# Antibody mutations against a Gcp-like domain-containing protein

The target, a Gcp-like domain-containing protein from Candidatus Woykebacteria: MKLLIDTREAKVAKITVFKDRKTIAEVVGTSPLITIEKALNKLKLKLTDLDEIDYEKGPGSFTGLKVGAAISNTLNWLLKGKNKFEEPTYE

The starting antibody Fv, with heavy (H:) and light (L:) chains each numbered sequentially: VH: QVQLQESGGGLVNLGGSMTLSCVASGFDSYEFVNSWVRQTPEKTLELVAAIHPLLGATYYPDTLKGRVTISRDNAKKTLYLQMSSLNFEDTALYYCARLHVDGGYFPYWGQGTTVTVSS VL: DIELTQSPPSLPVSLGDQVSISCRSSQSVQDDDDDSHLHWYLQKPGQSPKLVIYKAGSRSSGVPDRFSGSGSGTDFTLKISRVAAEDLGLYFCSQISSWQLTFGSGTKLEIK

In silico complex, binder last:
Amino acid sequence: MKLLIDTREAKVAKITVFKDRKTIAEVVGTSPLITIEKALNKLKLKLTDLDEIDYEKGPGSFTGLKVGAAISNTLNWLLKGKNKFEEPTYE
Amino acid sequence: QVQLQESGGGLVNLGGSMTLSCVASGFDSYEFVNSWVRQTPEKTLELVAAIHPLLGATYYPDTLKGRVTISRDNAKKTLYLQMSSLNFEDTALYYCARLHVDGGYFPYWGQGTTVTVSS
Amino acid sequence: DIELTQSPPSLPVSLGDQVSISCRSSQSVQDDDDDSHLHWYLQKPGQSPKLVIYKAGSRSSGVPDRFSGSGSGTDFTLKISRVAAEDLGLYFCSQISSWQLTFGSGTKLEIK
């Protein structure tokens, strides 16, 4: 499952979740992290159920694009660490 | 306004276990990841564990693989660090700290609690 | 593994001096938008670290304007234009990139 963070428009966060390249949820809000939580709760998913987190790179608001990148990078960092602690690497 | 207070440190035997606690007064925010950072007697700083307080995702450095667990109790506003199989290299001052997700910096630190591993 | 190397490890000063502290990264710490995820902390004796500069050049709240940060990519500098007694202590840089969060080796700013 993939989560896409779209903060290209100032003060708008659009969060889209995909399964097998099909949109299964789309939630819009003003706070990116709160909107991510709402999208995951709607689907009864945890952040750890996602295979990929990405963000819309533009064109758009300079501040919005930076926020999307920062949140995406931080959440991917958290997810990568968890797999190394609790589970063997799957090969 | 944000205050972080660690507790639970002390003397522990080689190979032992212990749990550290951090109580936050102030706000929780989606913008912050809660973490444990330790400072060795040589003054080296290193991240021990991190958890997003609302989303629940966790991070651990490879060097601490299988020996540490970070968790939280939202009702008590308390962050925990469980450590097991302690060795002499775990002797340090342990801080809870908040990591800002936009840039990965630490604007808030507690006062620290000391863990000393002895034989 | 991204290493942050600070220099000098110890910097003796007189009050009123202008000083520079270096932090060098083994790999770039810039993101896709050219923001540098390199940050600076001061730890005074017996105290916790306190944020001074974030994102290479932004001063944290309450930090005097005699502190400035600069640099990009792998080479970063913290400057203090007129060192005051309250500026003495141990300085660390930190970064988050390539799935790692690491701290620098430290620079001790002390009186000659």

Every structure and effect described here comes from computational prediction, and none has been measured.

## H:Leu99 to Lys

H:Leu99 lies in CDR-H3 of the starting design, which has no reliable pose and so no contacts to name. Is the lysine variant worse at binding than this first incumbent?

Yes, it is predicted to be worse, and the incumbent stays. The variant's placement is just as uncertain, so contacts cannot explain the drop.

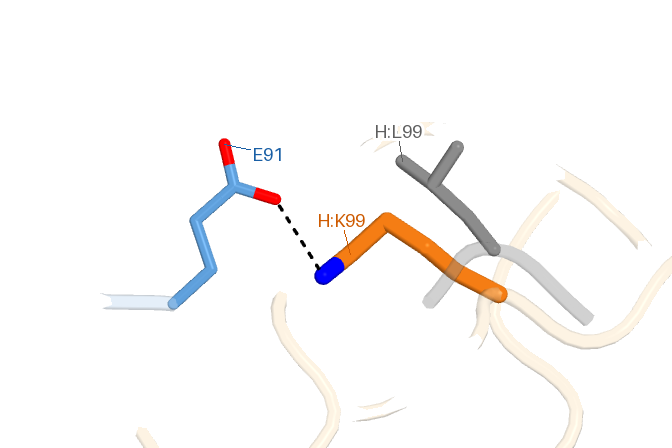
H:Leu99 to Lys near target Glu91, with the old binder laid onto the new pose, the old side chain gray, the new one orange and target residues blue. Each close-up shows one of several predicted models, with close polar atoms joined by dashes; the text counts only contacts that most of the models share.

## H:Val33 to Gln

H:Val33, in CDR-H1, has no established partner on the target. With glutamine here, how well does the antibody bind?

Probably less well than before, so valine is kept. There is still no trustworthy pose. The position may prefer a compact nonpolar side chain to a longer polar one.

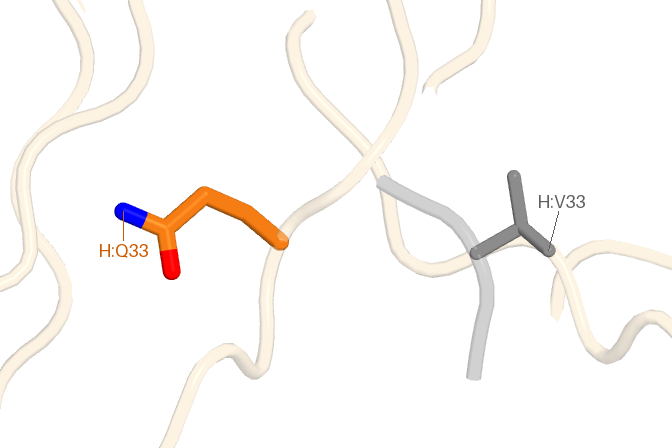
H:Val33 to Gln, with the old binder laid onto the new pose and no target residue near enough to draw.

## H:Leu55 to Gln

H:Leu55 sits in CDR-H2, its contacts also unknown. Which way does glutamine shift affinity?

Neither way: predicted affinity is about the same, and leucine stays. With the pose still unresolved, this tie says little about what the position needs.

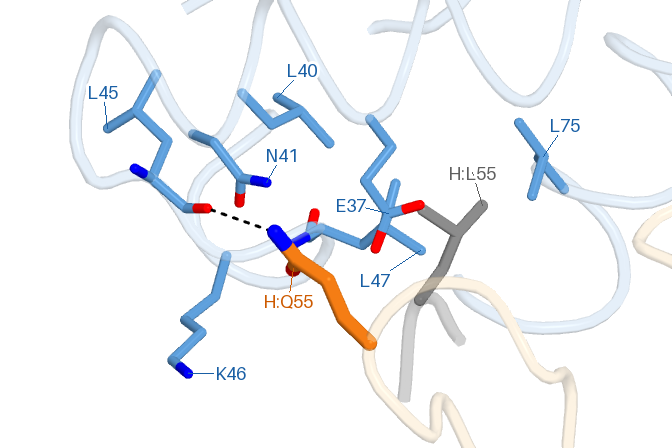
H:Leu55 to Gln, with target Glu37, Leu40, Leu47 and Leu75 among the residues shown.

## H:Asp102 to Gly

H:Asp102 puts a negative charge in CDR-H3, with no dependable contacts to assign. What would you expect from replacing it with glycine?

Expect weaker binding, so aspartate remains. Glycine removes the charge and can loosen a loop, but without a credible pose neither explanation can be confirmed.

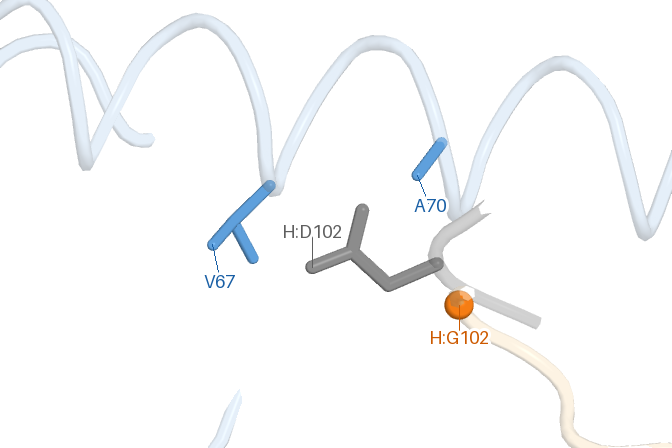
H:Asp102 to Gly beside target Val67 and Ala70.

## H:Tyr59 to Lys

H:Tyr59 belongs to CDR-H2 and has no known contacts in the unsettled complex. Does the lysine variant bind worse than the incumbent?

No, it is predicted to bind better, and it becomes the incumbent. A defined pose now emerges. H:Lys59 hydrogen-bonds to the backbone of target Trp77 and packs against target Trp77, Leu78 and Gly81. Lysine probably suits this helix end because its hydrocarbon stem can lie along nonpolar residues while its amine reaches an exposed carbonyl.

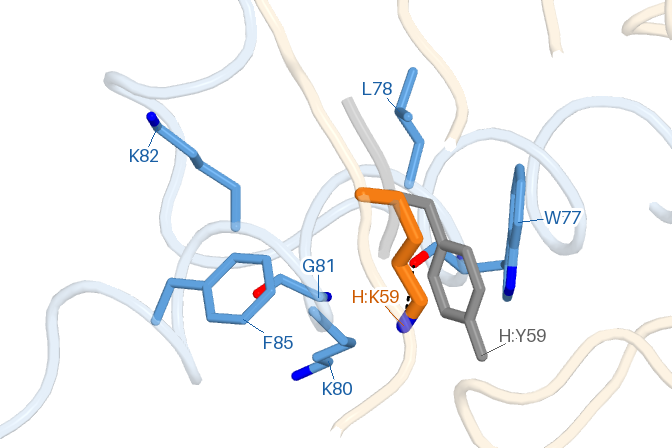
H:Tyr59 to Lys, with target Trp77, Leu78, Gly81 and their neighbors.

## H:Val33 to Glu

In the new incumbent, H:Val33 rests against target Leu78. How well does the antibody bind with glutamate in its place?

Probably far less well, and valine is retained. The pose becomes unreliable again. A charge beside a leucine would shed water without gaining a partner, and the earlier glutamine result also suggests that long polar side chains fit poorly here.

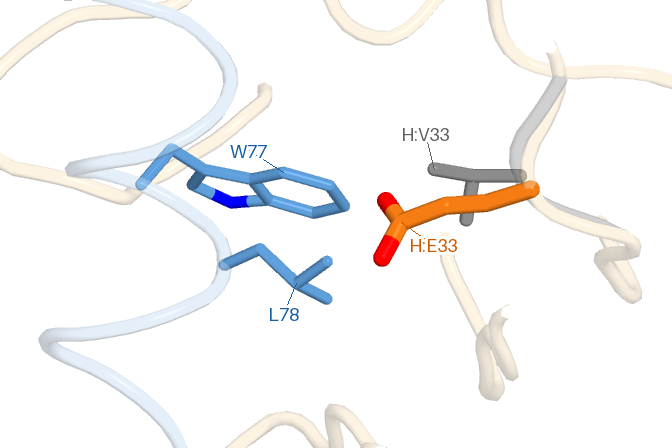
H:Val33 to Glu near target Trp77 and Leu78, with the variant laid onto the earlier design's pose.

## H:Gly104 to His

H:Gly104, in CDR-H3, only grazes target Thr74. In which direction does histidine move affinity?

Upward, by prediction, and this variant takes over as the incumbent. H:His104 hydrogen-bonds to target Thr74, and the pose shifts. H:His52 and H:Leu54 pick up target Leu33 as H:Glu31 and H:Val101 let go of it, and H:Leu54 also meets target Ile34. The ring plausibly supplies a polar anchor that glycine cannot, though the repositioning may share the credit.

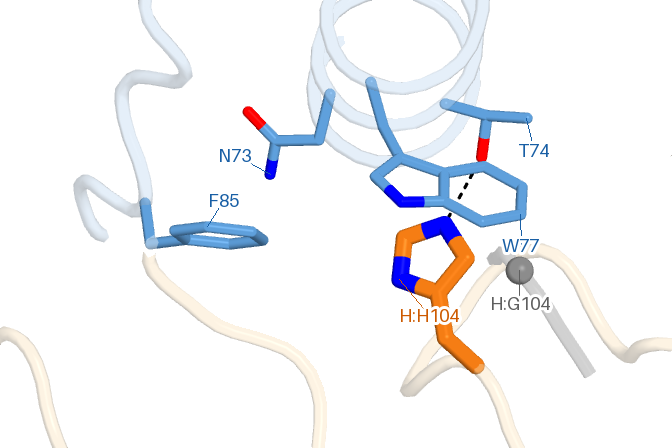
H:Gly104 to His, with target Asn73, Thr74, Trp77 and Phe85.

## H:His52 to Tyr

H:His52, in CDR-H2, packs against target Leu33, Leu75 and Leu78. What would you expect from tyrosine here?

Expect stronger binding; the mutation is carried forward. H:Tyr52 keeps those leucines and adds target Thr74. Elsewhere, H:Tyr30 gains target Val67 and Ile71, and H:Val101 gains target Ala70, while H:Val33 leaves target Leu78 and H:Leu54 leaves target Ile34 and Glu37. The larger aromatic ring likely covers this leucine-rich surface more fully than histidine does.

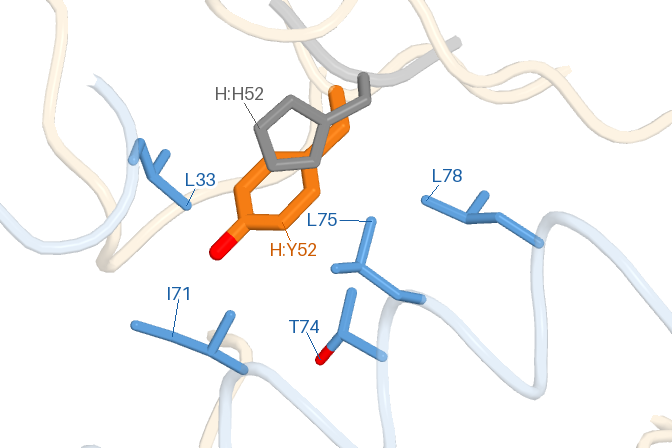
H:His52 to Tyr among target Leu33, Ile71, Thr74, Leu75 and Leu78.

## H:Asp102 to Leu

H:Asp102 now makes only glancing contact with target Lys66 and Ala70. Is a leucine variant a worse binder than the incumbent?

Yes, the prediction is worse, and aspartate stays. H:Leu102 packs on target Ala70, and the pose moves. Like glycine before it, leucine removes a negative charge, which may be attracting target Lys66 even without close contact.

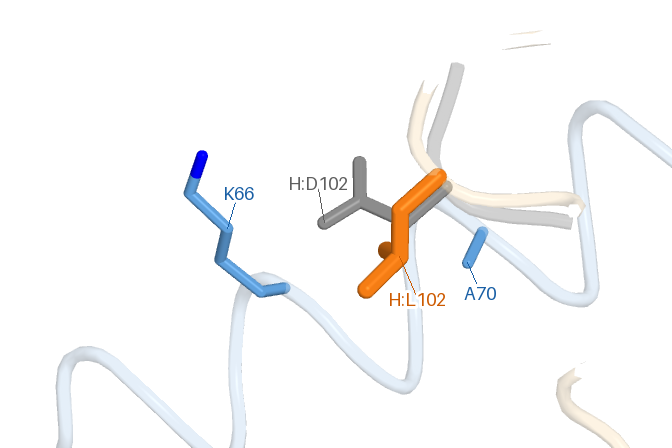
H:Asp102 to Leu beside target Lys66 and Ala70.

## H:His104 to Asn

H:His104 lies against target Asn73 and hydrogen-bonds to target Thr74. After a change to asparagine, how well does the antibody bind?

Probably much less well, so histidine is kept. H:Asn104 holds no lasting contact with the target. H:Leu47 and H:Ala50 also lose target Trp77, and H:Leu55 loses target Leu47. Since both glycine and asparagine fall short, histidine's reach and flat ring seem to matter beyond polarity alone.

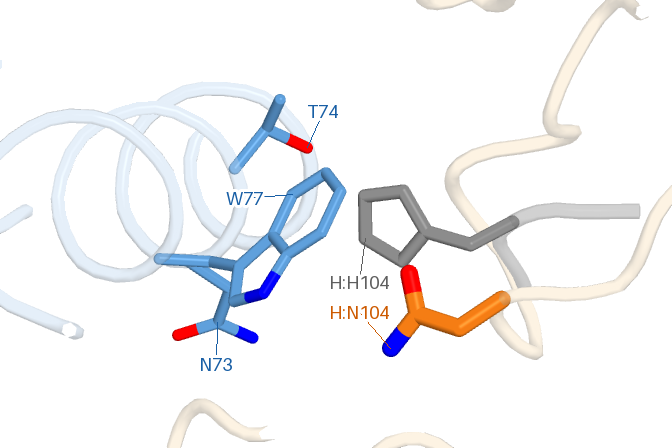
H:His104 to Asn, with target Asn73, Thr74 and Trp77.

## L:Ile96 to Phe

L:Ile96, in CDR-L3, sits against target Trp77. Which way does phenylalanine push affinity?

Neither way, most likely, and the incumbent keeps isoleucine. L:Phe96 also packs on target Trp77, while H:His104 loses its contact with target Asn73. Either hydrophobic side chain appears adequate, with no evident reward for an aromatic ring.

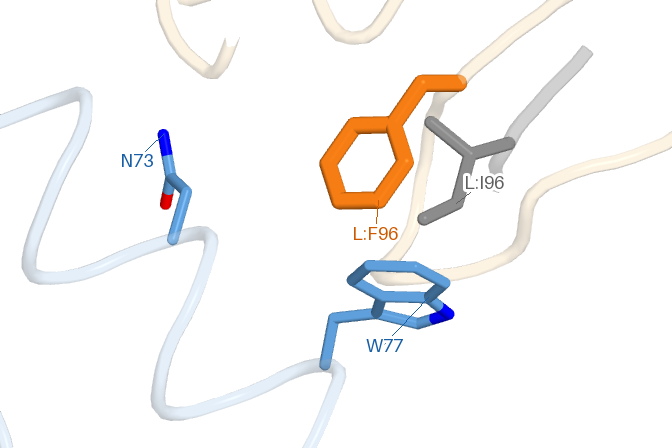
L:Ile96 to Phe near target Asn73 and Trp77.

## H:Tyr52 to Gly

H:Tyr52 contacts target Leu33, Thr74, Leu75 and Leu78. What would you expect if it became glycine?

Expect far weaker binding; tyrosine stays. H:Gly52 merely brushes target Leu78, and H:Leu55 loses target Leu33. H:Pro53 gains that leucine and the H:Val101 backbone hydrogen-bonds to target Thr74, but these do not compensate. With tyrosine ahead of histidine and glycine far behind tyrosine, filling this space looks important.

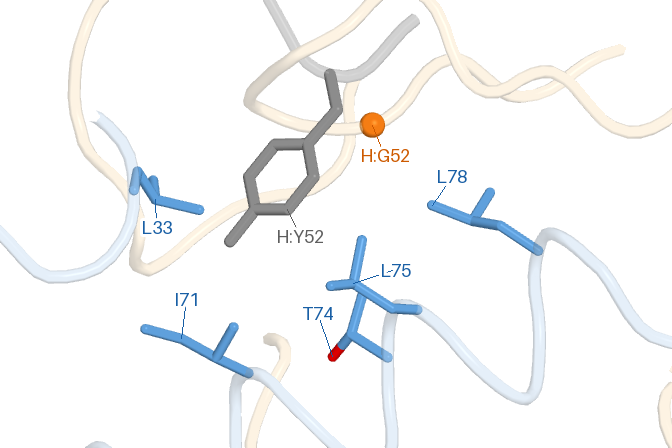
H:Tyr52 to Gly among target Leu33, Ile71, Thr74, Leu75 and Leu78.

## L:Ser98 to Thr

L:Ser98 is in CDR-L3 but makes no persistent contact with the target. Does threonine make binding worse?

No, the two are predicted to be comparable, and serine remains. L:Thr98 does not engage the target either, so its extra methyl group presumably has nothing to act on.

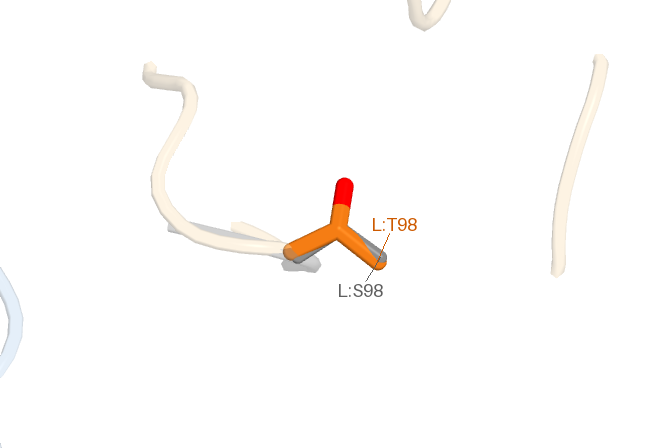
L:Ser98 to Thr, with no target residue within drawing range.

## H:Thr58 to Leu

H:Thr58, in CDR-H2, has only a faint contact with target Leu78. How well does the leucine variant bind?

Probably less well than the incumbent, which stands. H:Leu58 touches target Leu78 just as lightly, so the contacts do not account for the loss. Threonine may help support the antibody's own structure.

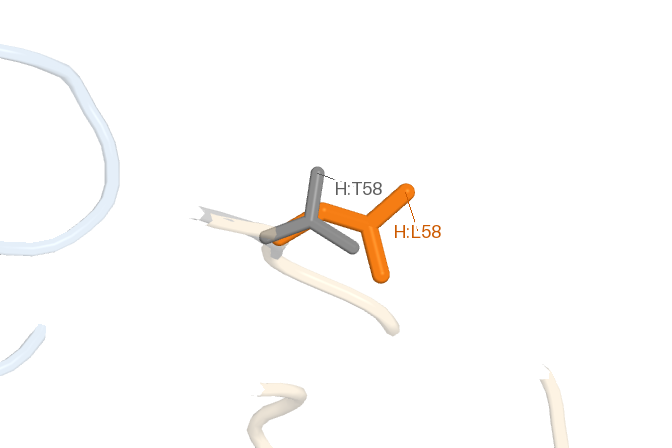
H:Thr58 to Leu, with no target residue close enough to appear.

## L:Trp99 to Gly

L:Trp99, in CDR-L3, packs against target Asn76, Trp77 and Gly81. Where does affinity go with glycine here?

It likely stays about the same, and tryptophan is retained. The L:Gly99 backbone hydrogen-bonds to target Trp77 and Asn83. L:Ile96 packs on target Asn83 and bonds to it through its backbone, and H:His104 gains target Trp77. Meanwhile, H:Ala50 loses target Trp77, H:Lys59 loses its hydrogen bond, and H:Leu55 loses target Leu47. The new interactions seem to offset the losses, so a large contacting residue is not necessarily essential.

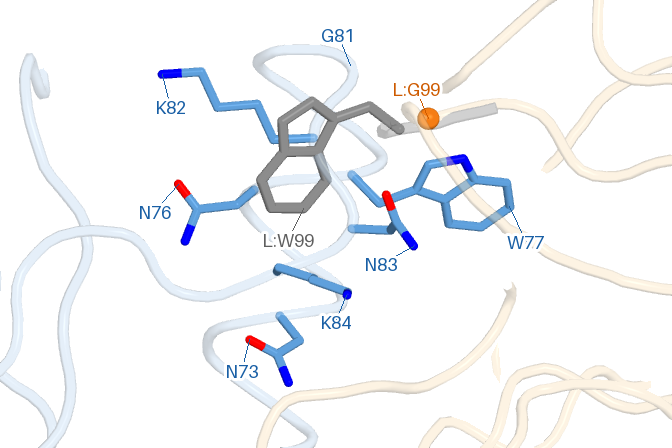
L:Trp99 to Gly, with target Asn76, Trp77, Gly81, Asn83 and nearby residues.

## H:Ala57 to Leu

H:Ala57, in CDR-H2, fits against target Leu78 and Leu79. What would you expect from leucine in its place?

Expect weaker binding, so alanine stays. H:Leu57 keeps both contacts and adds target Leu47, but H:Leu55 loses target Ile36 and Leu75. The bulkier side chain probably crowds its neighbor out of a good fit.

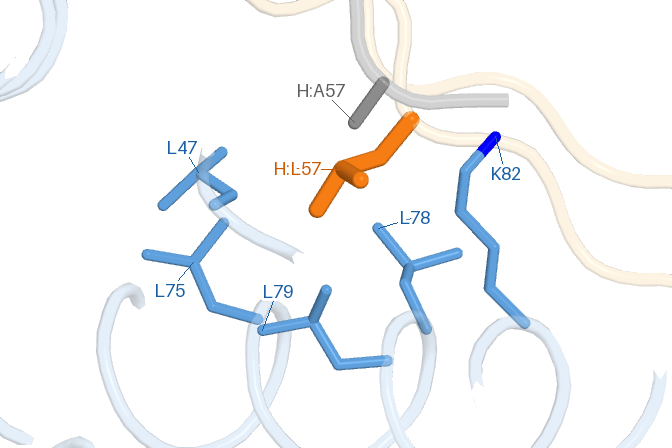
H:Ala57 to Leu, with target Leu47, Leu75, Leu78, Leu79 and Lys82.

## H:Asp102 to Arg

H:Asp102 remains at the fringe of target Lys66 and Ala70. Is an arginine variant worse at binding than the incumbent?

Yes, it is predicted to be far worse, and aspartate is kept. H:Arg102 packs on target Ala70. L:Lys55 is no longer close to the like charge of target Lys66, but that brings no rescue. Neutral replacements hurt and a positive one hurts badly, which suggests that this position benefits from a negative charge near target Lys66.

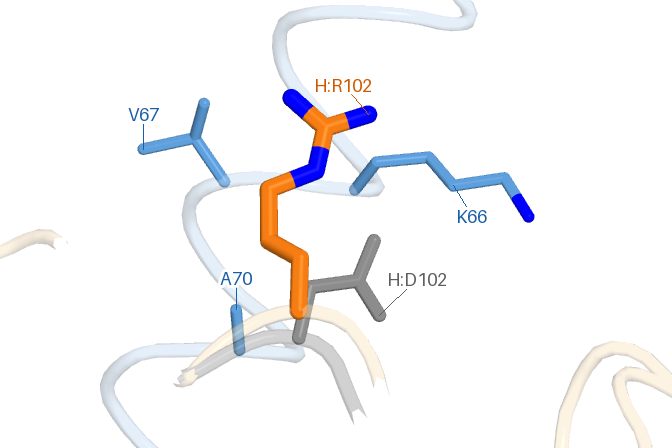
H:Asp102 to Arg beside target Lys66, Val67 and Ala70.

## What this target wants from a binder

The best design combines H:Tyr59 to Lys, H:Gly104 to His and H:His52 to Tyr. It is predicted to bind far better than the start, with moderate confidence in its interface.

Its sequence: VH: QVQLQESGGGLVNLGGSMTLSCVASGFDSYEFVNSWVRQTPEKTLELVAAIYPLLGATKYPDTLKGRVTISRDNAKKTLYLQMSSLNFEDTALYYCARLHVDGHYFPYWGQGTTVTVSS VL: DIELTQSPPSLPVSLGDQVSISCRSSQSVQDDDDDSHLHWYLQKPGQSPKLVIYKAGSRSSGVPDRFSGSGSGTDFTLKISRVAAEDLGLYFCSQISSWQLTFGSGTKLEIK

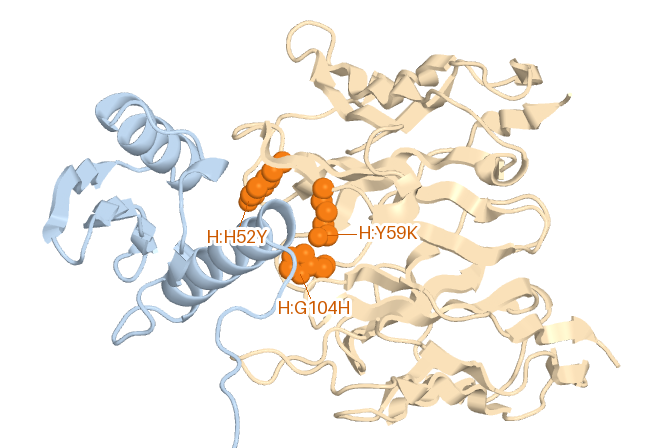
The whole final complex, with the target pale blue, the binder pale orange and the side chains that differ from the start as orange spheres.

The predictions favor nonpolar coverage of a largely helical surface. H:Tyr52 is central, and a large aromatic ring suits its place against target Leu33, Thr74, Leu75 and Leu78. H:Tyr30, H:Leu54, H:Leu55, H:Ala57 and H:Val101 extend that coverage. Target Trp77 is another hub, surrounded by H:Leu47, H:Ala50, H:Lys59, H:Leu99, L:Ile96, L:Trp99 and L:Leu101. On its light-chain side there is latitude, since phenylalanine at L:96 and glycine at L:99 are each tolerated.

Among polar residues, the predictions favor lysine at H:59 to reach the backbone of target Trp77, histidine at H:104 to bond with target Thr74, and aspartate at H:102 near target Lys66.

They argue against stripping the ring from H:52 or H:104, putting long polar side chains at H:33, and removing or reversing the charge at H:102. They also disfavor lysine at H:99 and leucine at H:57 or H:58. Added hydrophobic bulk appears to pay only where it fits without displacing a useful neighbor or charge.